Target, EVE domain-containing protein: MPYFLFKTEPDVYSFDNFLHDQETIWDNVTNPQAVKFLREMPKGTKWIFYHTGDERRAVGTGTVLSVDPTDPKVPIVKVKVGKPLKTPKTLAEIKANPIFAQSPLVIIGRLSVVPLTEDQWDWFLILQLQIEDRRS

Starting nanobody (VHH), numbered sequentially along the chain: DVQLVESGGGLVQAGGSLRLSCAASGFTEEVLYEYWGRQAPGKGREWVSDIDAESGSTYYASSVKGRFTISRDNAKNTLYLQMNNLKPEDTALYYCVKLLYSSLTLRPVWGQGTQVTVSS

A model of the two together, with the target as the first chain:
Amino acid sequence: MPYFLFKTEPDVYSFDNFLHDQETIWDNVTNPQAVKFLREMPKGTKWIFYHTGDERRAVGTGTVLSVDPTDPKVPIVKVKVGKPLKTPKTLAEIKANPIFAQSPLVIIGRLSVVPLTEDQWDWFLILQLQIEDRRS
Amino acid sequence: DVQLVESGGGLVQAGGSLRLSCAASGFTEEVLYEYWGRQAPGKGREWVSDIDAESGSTYYASSVKGRFTISRDNAKNTLYLQMNNLKPEDTALYYCVKLLYSSLTLRPVWGQGTQVTVSS
Repeated sequence: MPYFLFKTEPDVYSFDNFLHDQETIWDNVTNPQAVKFLREMPKGTKWIFYHTGDERRAVGTGTVLSVDPTDPKVPIVKVKVGKPLKTPKTLAEIKANPIFAQSPLVIIGRLSVVPLTEDQWDWFLILQLQIEDRRS
Repeated sequence: DVQLVESGGGLVQAGGSLRLSCAASGFTEEVLYEYWGRQAPGKGREWVSDIDAESGSTYYASSVKGRFTISRDNAKNTLYLQMNNLKPEDTALYYCVKLLYSSLTLRPVWGQGTQVTVSS
């Protein structure tokens, strides 16, 4: 199962907008390489919702419900909102973590649909506050 | 065996020009992006410029826009970076990267880099 990160400007479409909508079409992707990923990804693909602009942080998750690749330049990608990240992850934190050293996320910032490894996905989803609990 | 070999670096006075080359060989995967980065001593890696392999569109970091020009010669399989009006702050190891596509993944291939030193 592949994992991805989708970028959006929060002034255009935020995770709060996505929470309100519940489901939407992931559109306005014009970069041909991002479109290539969208038309090829399988149903059920999980992805990280990432706010660009001044925020520059991962804030939530989503799931791909369907992909209609009939027009390969304009695939129709239906998505469903997941959950907000308990601890949002900033680009600075991503760049500081060596598991991202080879990631397109840190190499080429203008790619808006970014493949993730399983280790990178797990890092976004790990409940680090519970691991850092100092009950001892 | 995929190899990226940079050349064209050297010592230049401020205001001068250099042309960097990145010759590529040995890969069969589709190349989606071609990229120049740089790393100054004691600093992190910085994106400088890239070219979209499909569209040919070029993109630049704000610090180099108007001074640097990325280009590609498909016949020679060589990526170029023309650097004009060089400044001391452009001093860095310059390296090329290609992002290779396979099965919903991107794999970077890195060159070793070529040193550019700009003196005042």

All structures and effects on binding here were computed, not measured, and each call reflects how a predicted interface was rated.

## Mutant 1: Pro108→Leu

In the Pro108→Leu mutant, predicted recognition of the target was far poorer than in the parent, the starting design. The proline, in CDR3, had rested against target Gln102 and Ile107. With leucine, the nanobody could not be placed reliably, so there were no new contacts to explain the loss.

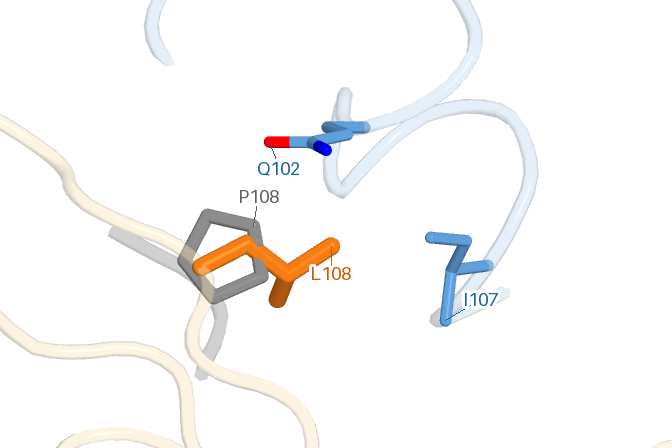
Pro108→Leu beside target Gln102 and Ile107, with the old side chain in gray, the new one in orange and target residues in blue. Dashes in these pictures mark polar contacts in a single prediction; some don't hold up in repeat predictions, and the text doesn't count them.

## Mutant 2: Leu104→Phe

As for Leu104→Phe, the nanobody was predicted to bind far worse. This CDR3 leucine had nestled among target Pro2, Phe4, Phe37, Glu40 and Met41, a mostly nonpolar patch. The mutant gave no trustworthy binding geometry. Phenylalanine is also hydrophobic, so its larger, rigid ring may have been the difficulty.

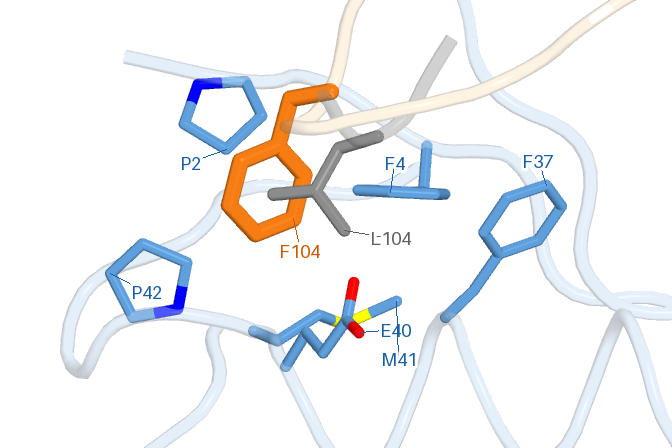
Leu104→Phe with target Pro2, Phe4, Phe37, Glu40, Met41 and Pro42.

## Mutant 3: Tyr33→Asn

Tyr33→Asn — computed call: worse. In CDR1, the tyrosine had hydrogen-bonded to target Asn31 and lain against Gln33, Ile108 and Leu111. Asparagine reached only target Gln33. Elsewhere, binder Leu32 and Asp52 picked up target Phe37 and Gln33, respectively, while binder Leu99 and Leu104 lost target Ile107 and Met41. A short polar side chain probably suited the nonpolar surface around target Ile108 poorly.

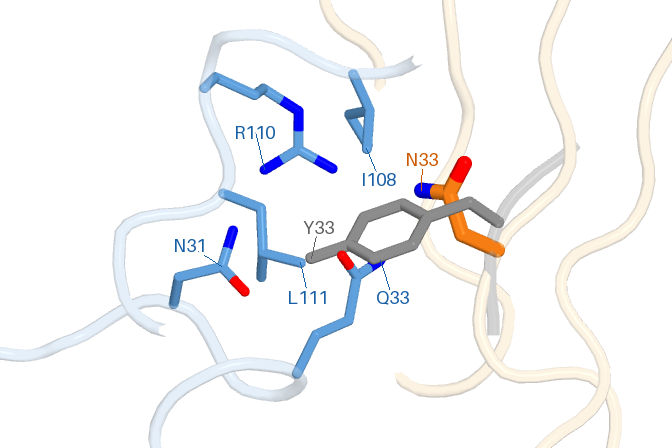
Tyr33→Asn with target Asn31, Gln33, Ile108, Arg110 and Leu111.

## Mutant 4: Thr105→Arg and Pro108→Tyr

In the mutant carrying Thr105→Arg and Pro108→Tyr, modelled recognition was far poorer than in the parent. Within CDR3, the threonine had only grazed target Phe37 and Pro115, while the proline met target Gln102 and Ile107. No dependable complex emerged. Either bulky replacement could have disturbed the loop, and their effects could not be separated.

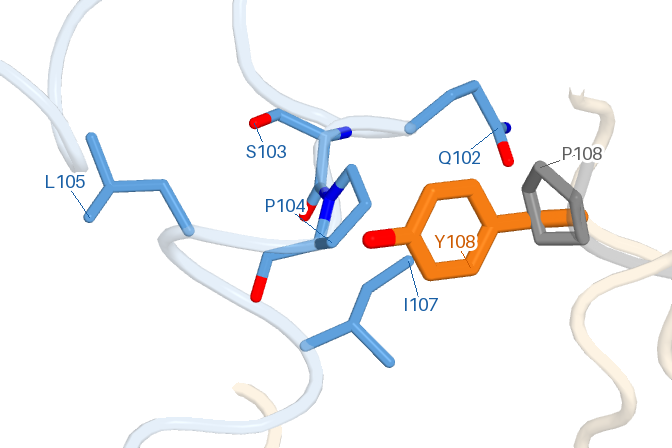
Pro108→Tyr, with the mutant laid onto the parent's pose, near target Gln102, Pro104 and Ile107.

## Mutant 5: Leu32→Ala

With Leu32→Ala, the nanobody ended up with better predicted binding. This CDR1 position touched target Gln33 both before and after, so leucine's extra carbons were unnecessary for that contact. Binder Tyr35 gained a hydrogen bond to the backbone of target Ile107, and binder Leu106 reached target Gln33. The smaller side chain may have let the neighboring loops settle more closely. This mutant became the parent.

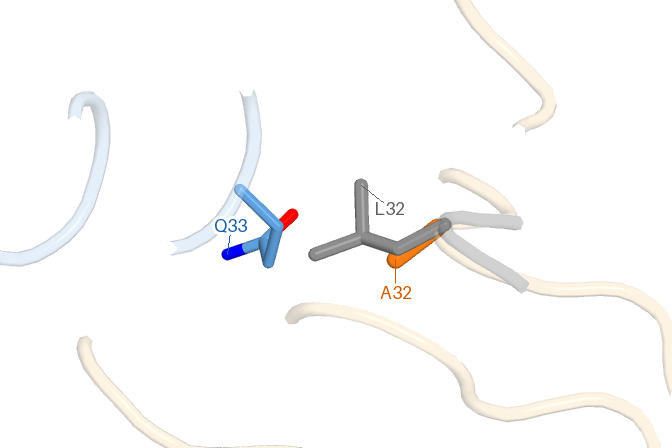
Leu32→Ala next to target Gln33.

## Mutant 6: Pro108→Leu with Ala32 in place

Pro108→Leu — predicted call: no clear difference. Leucine kept proline's contacts with target Gln102 and Ile107 and added Pro104. Binder Asp52 gained a hydrogen bond to target Asn31, but target Ile107 lost its hydrogen bond from binder Tyr35 and its contact with binder Leu99. These changes may have cancelled out, and the mutation was not kept. It had been very damaging alongside binder Leu32, so its effect depended on the background.

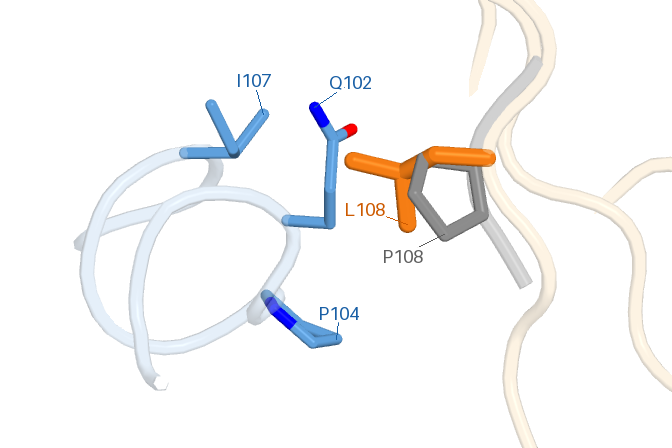
Pro108→Leu with target Gln102, Pro104 and Ile107.

## Mutant 7: Tyr59→Arg

In the Tyr59→Arg mutant, recognition was predicted to be much poorer than in the parent. The CDR2 tyrosine had leaned on target Arg110. Arginine still touched that residue, but set one positive charge beside another, making repulsion the likely cause. Binder Tyr35 also lost its backbone hydrogen bond to target Ile107, although binder Tyr101 gained contact with target Gln33.

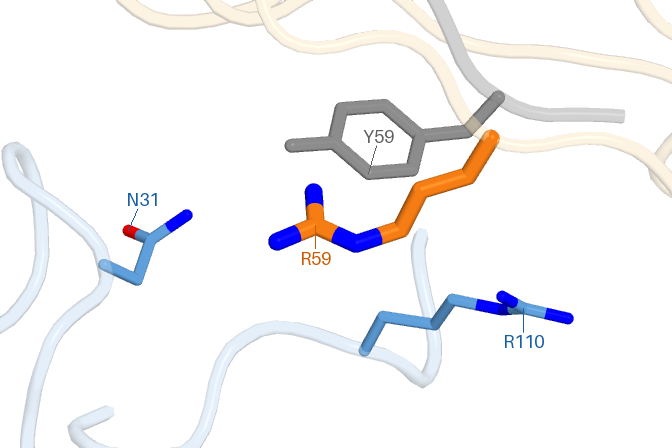
Tyr59→Arg with target Asn31 and Arg110.

## Mutant 8: Glu30→Asp and Leu104→Trp

As for Glu30→Asp with Leu104→Trp, modelled binding ended up far worse. In CDR1, aspartate preserved glutamate's salt bridge to target Lys36. In CDR3, tryptophan retained target Pro2, Phe4, Glu40 and Met41 and extended to Pro42, while binder Tyr33 added packing against target Asn31. These contacts did not explain the drop. The earlier phenylalanine result suggested that large rings fit poorly at binder position 104, but the aspartate could also have contributed.

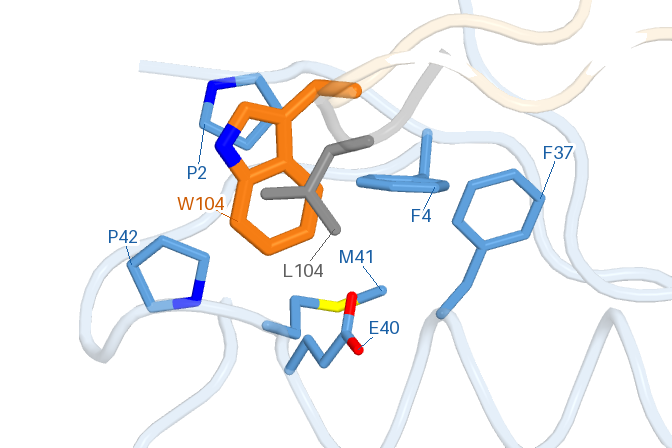
Leu104→Trp with target Pro2, Phe4, Phe37, Glu40, Met41 and Pro42.

## Mutant 9: Glu30→Asp and Ala32→Thr

Glu30→Asp with Ala32→Thr — computed call: worse. This time the shorter acid only brushed target Lys36, and the salt bridge was gone. Threonine touched target Gln33 just as alanine had. The lost charge pair was a plausible cause, though aspartate had sustained it in the previous mutant, so the branched threonine may also have shifted CDR1.

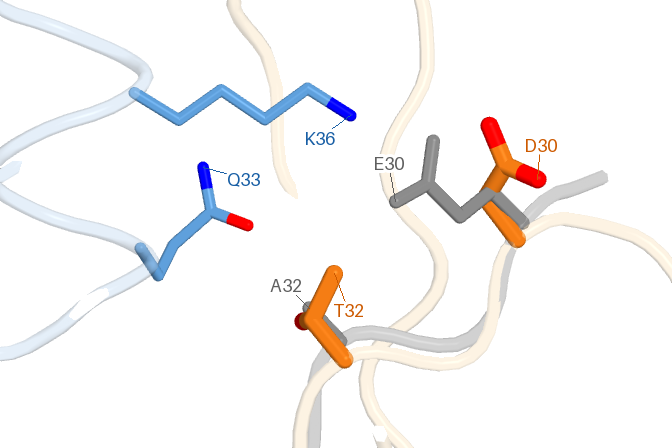
Ala32→Thr and Glu30→Asp with target Gln33 and Lys36.

## Mutant 10: Tyr33→Ala

In the Tyr33→Ala mutant, predicted recognition fell far below the parent's. Here the tyrosine had hydrogen-bonded to target Asn31 and covered Gln33, Ile108, Arg110 and Leu111. Alanine made only glancing contact with target Ile108. Binder Tyr35 lost its hydrogen bond to target Ile107, while binder Tyr101 gained target Gln33. Removing nearly the whole side chain probably left this region underfilled.

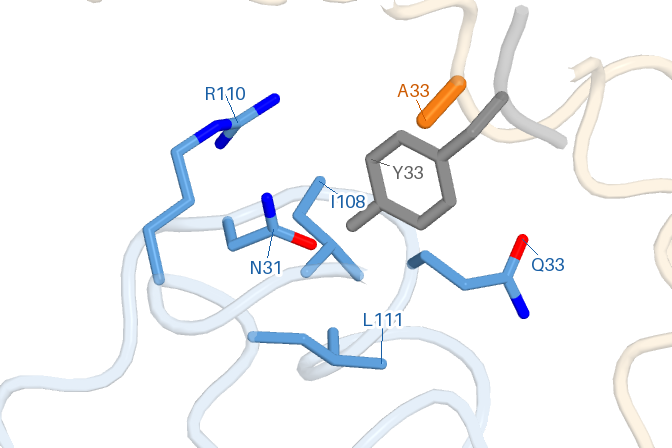
Tyr33→Ala with target Asn31, Gln33, Ile108, Arg110 and Leu111.

## Mutant 11: Tyr33→Val

As for Tyr33→Val, the nanobody was expected to bind better. Valine gave up the tyrosine's other contacts, including the hydrogen bond, but stayed against target Ile108, which binder Asp50 no longer touched. Neither asparagine nor alanine had held that isoleucine firmly. Nonpolar contact with it therefore seemed to be what mattered, although the contacts did not show why valine surpassed tyrosine. Val33 was carried forward with Ala32.

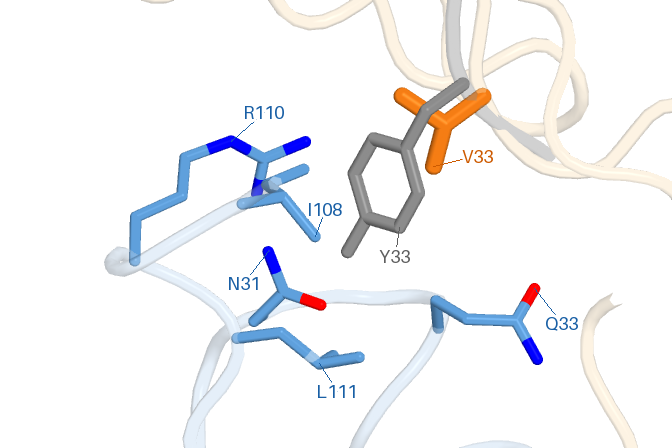
Tyr33→Val with target Asn31, Gln33, Ile108, Arg110 and Leu111.

## Mutant 12: Glu34→Ser and Leu99→Phe

Glu34→Ser with Leu99→Phe — predicted call: better. At CDR1 position 34, neither residue contacted the target consistently. In CDR3, Leu99 had reached only target Ile108, whereas phenylalanine spread across target Pro104, Ile107 and Ile108. Fuller coverage of this hydrophobic surface was a likely explanation, but an indirect benefit from removing the glutamate could not be excluded. Both mutations passed into the new parent.

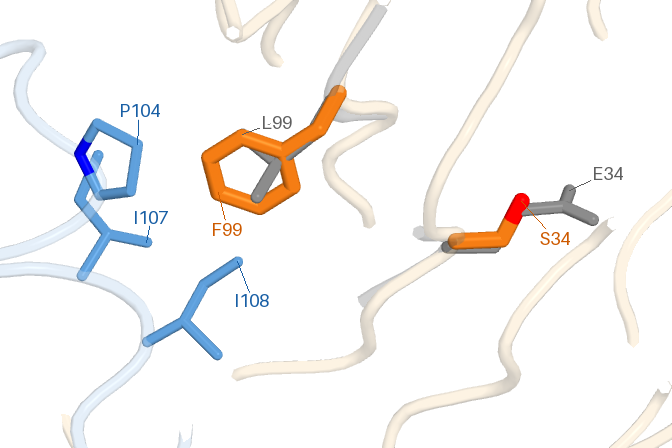
Leu99→Phe and Glu34→Ser with target Pro104, Ile107 and Ile108.

## Mutant 13: Tyr101→Gln

In the Tyr101→Gln mutant, computed recognition was about equal to the parent's. The CDR3 tyrosine had lain along target Lys36 and Phe37 and hydrogen-bonded to Glu40. Glutamine kept contact with target Phe37 and formed hydrogen bonds to Gln33, Lys36 and Glu40, while binder Leu106 lost target Gln33. Polar bonding apparently made up for the missing ring on this helical face. Tyrosine was retained.

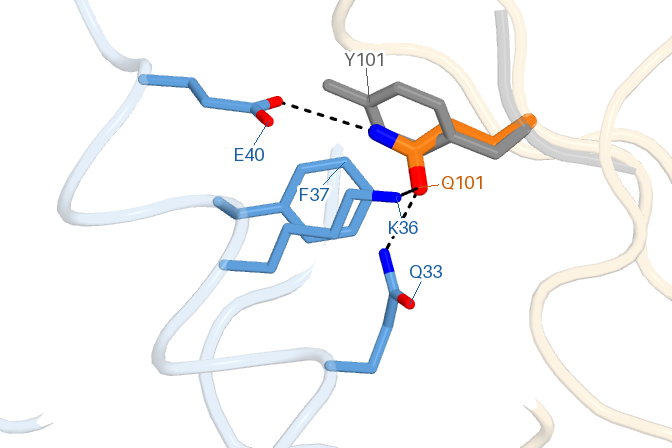
Tyr101→Gln with target Gln33, Lys36, Phe37 and Glu40.

## Mutant 14: Tyr101→Ala

With Tyr101→Ala, the nanobody was predicted to bind worse. Alanine lost target Lys36, Phe37 and Glu40 and scarcely reached Gln33. The salt bridge between binder Glu54 and target Arg39 also disappeared, as did the contact between binder Leu104 and target Met41. Taken with glutamine, this suggested that the position needed reach and hydrogen bonding more than a ring.

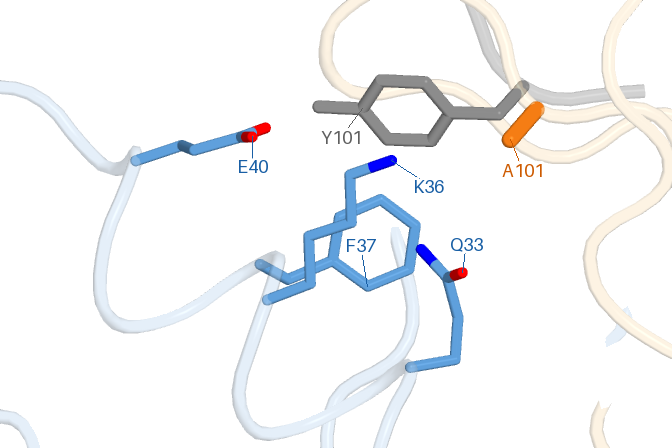
Tyr101→Ala with target Gln33, Lys36, Phe37 and Glu40.

## Mutant 15: Tyr59→Trp

Tyr59→Trp — computed call: essentially unchanged. Tryptophan lay against target Arg110 as tyrosine had. Aromatic faces pair well with arginine's flat, positively charged end, which could explain why either ring served where another arginine had not. The parent kept its tyrosine.

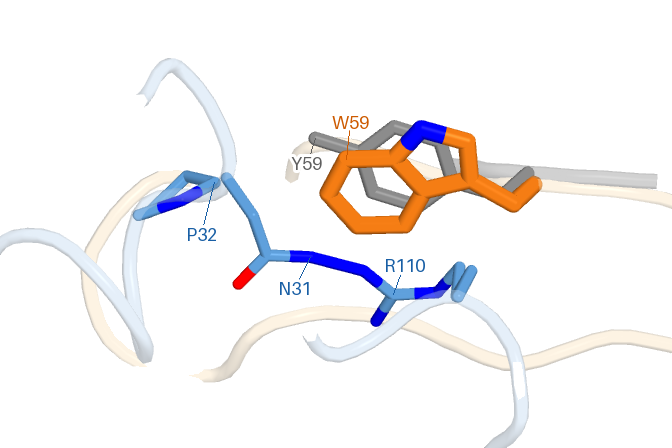
Tyr59→Trp with target Asn31, Pro32 and Arg110.

## Mutant 16: Asp52→Ile and Tyr101→His

In the mutant combining Asp52→Ile and Tyr101→His, predicted recognition was far poorer than in the parent. In CDR2, isoleucine kept aspartate's contact with target Pro32 and added Gln33. Histidine held target Phe37 but lost Lys36 and the hydrogen bond to Glu40. Binder Glu54 gained a salt bridge to target Lys36, and binder Leu106 lost target Gln33. Histidine may have been too short, but even alanine there had cost less, so the isoleucine may have shared the blame.

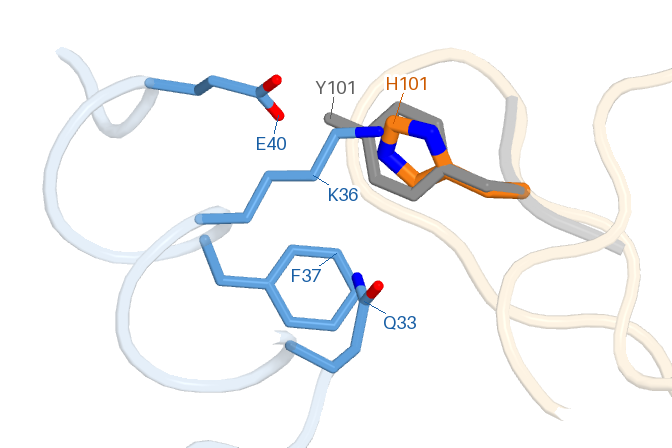
Tyr101→His with target Gln33, Lys36, Phe37 and Glu40.

## Mutant 17: Ala32→Phe and Glu54→Asp

As for Ala32→Phe with Glu54→Asp, modelled binding ended up worse. Phenylalanine reached beyond target Gln33 to Phe37 and Leu111, while the shortened CDR2 acid lost its salt bridge to target Arg39 and found no lasting partner. Binder Asp52 moved from target Pro32 to Gln33, and binder Leu106 lost target Gln33. The broken charge pair, renewed bulk in CDR1, or both could have been responsible. Neither mutation was kept.

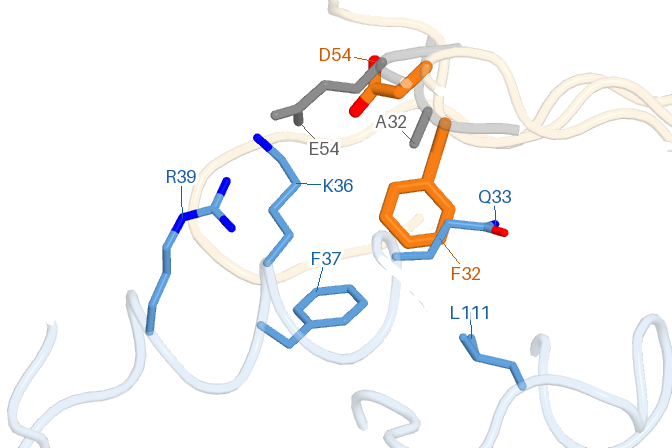
Ala32→Phe and Glu54→Asp with target Gln33, Lys36, Phe37, Arg39 and Leu111.

## Final design

The best design was mutant 12, carrying Leu32→Ala, Tyr33→Val, Glu34→Ser and Leu99→Phe. It was predicted to bind far better than the starting nanobody, and its interface was modelled with confidence.

Final sequence: DVQLVESGGGLVQAGGSLRLSCAASGFTEEVAVSYWGRQAPGKGREWVSDIDAESGSTYYASSVKGRFTISRDNAKNTLYLQMNNLKPEDTALYYCVKFLYSSLTLRPVWGQGTQVTVSS

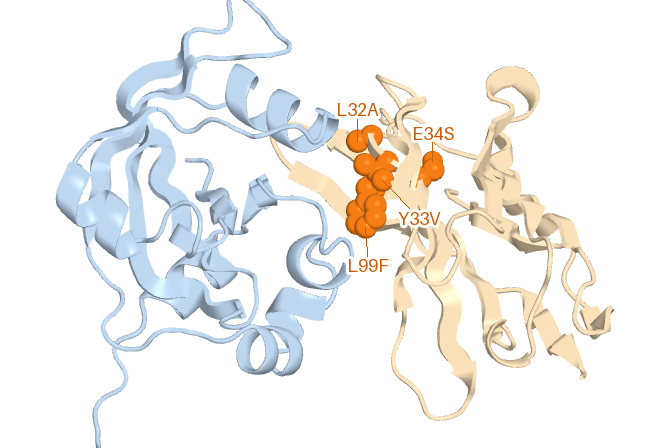
The whole final complex, with the target in pale blue, the binder in pale orange and side chains that differ from the start as orange spheres.

## What the target wants from a binder

The predictions favored a hydrophobic center with well-matched side chain sizes. Binder Val33 and Phe99 lay against target Ile108, with Phe99 also covering target Pro104 and Ile107. Binder Leu104 occupied the patch around target Phe4, Phe37 and Met41. A small alanine was preferred at binder position 32, and proline was the dependable choice at 108. Binder Tyr35, Leu106 and Trp110 also lined the interface, but were never varied.

Around that center, the favored design met positive charges with acids: binder Glu30, Glu54 and Asp50 paired with target Lys36, Arg39 and Arg110, respectively. The predictions also favored an aromatic ring at binder position 59, against target Arg110, and a long hydrogen-bonding side chain, tyrosine or glutamine, at binder position 101 to reach target Glu40.

On the binder, the predictions argued against a positive charge at 59, large rings at 104, alanine or asparagine at 33, and alanine at 101. Shortening Glu30 or Glu54 also looked risky, though each was tested only alongside another mutation. Touching more of the target did not by itself improve predicted binding.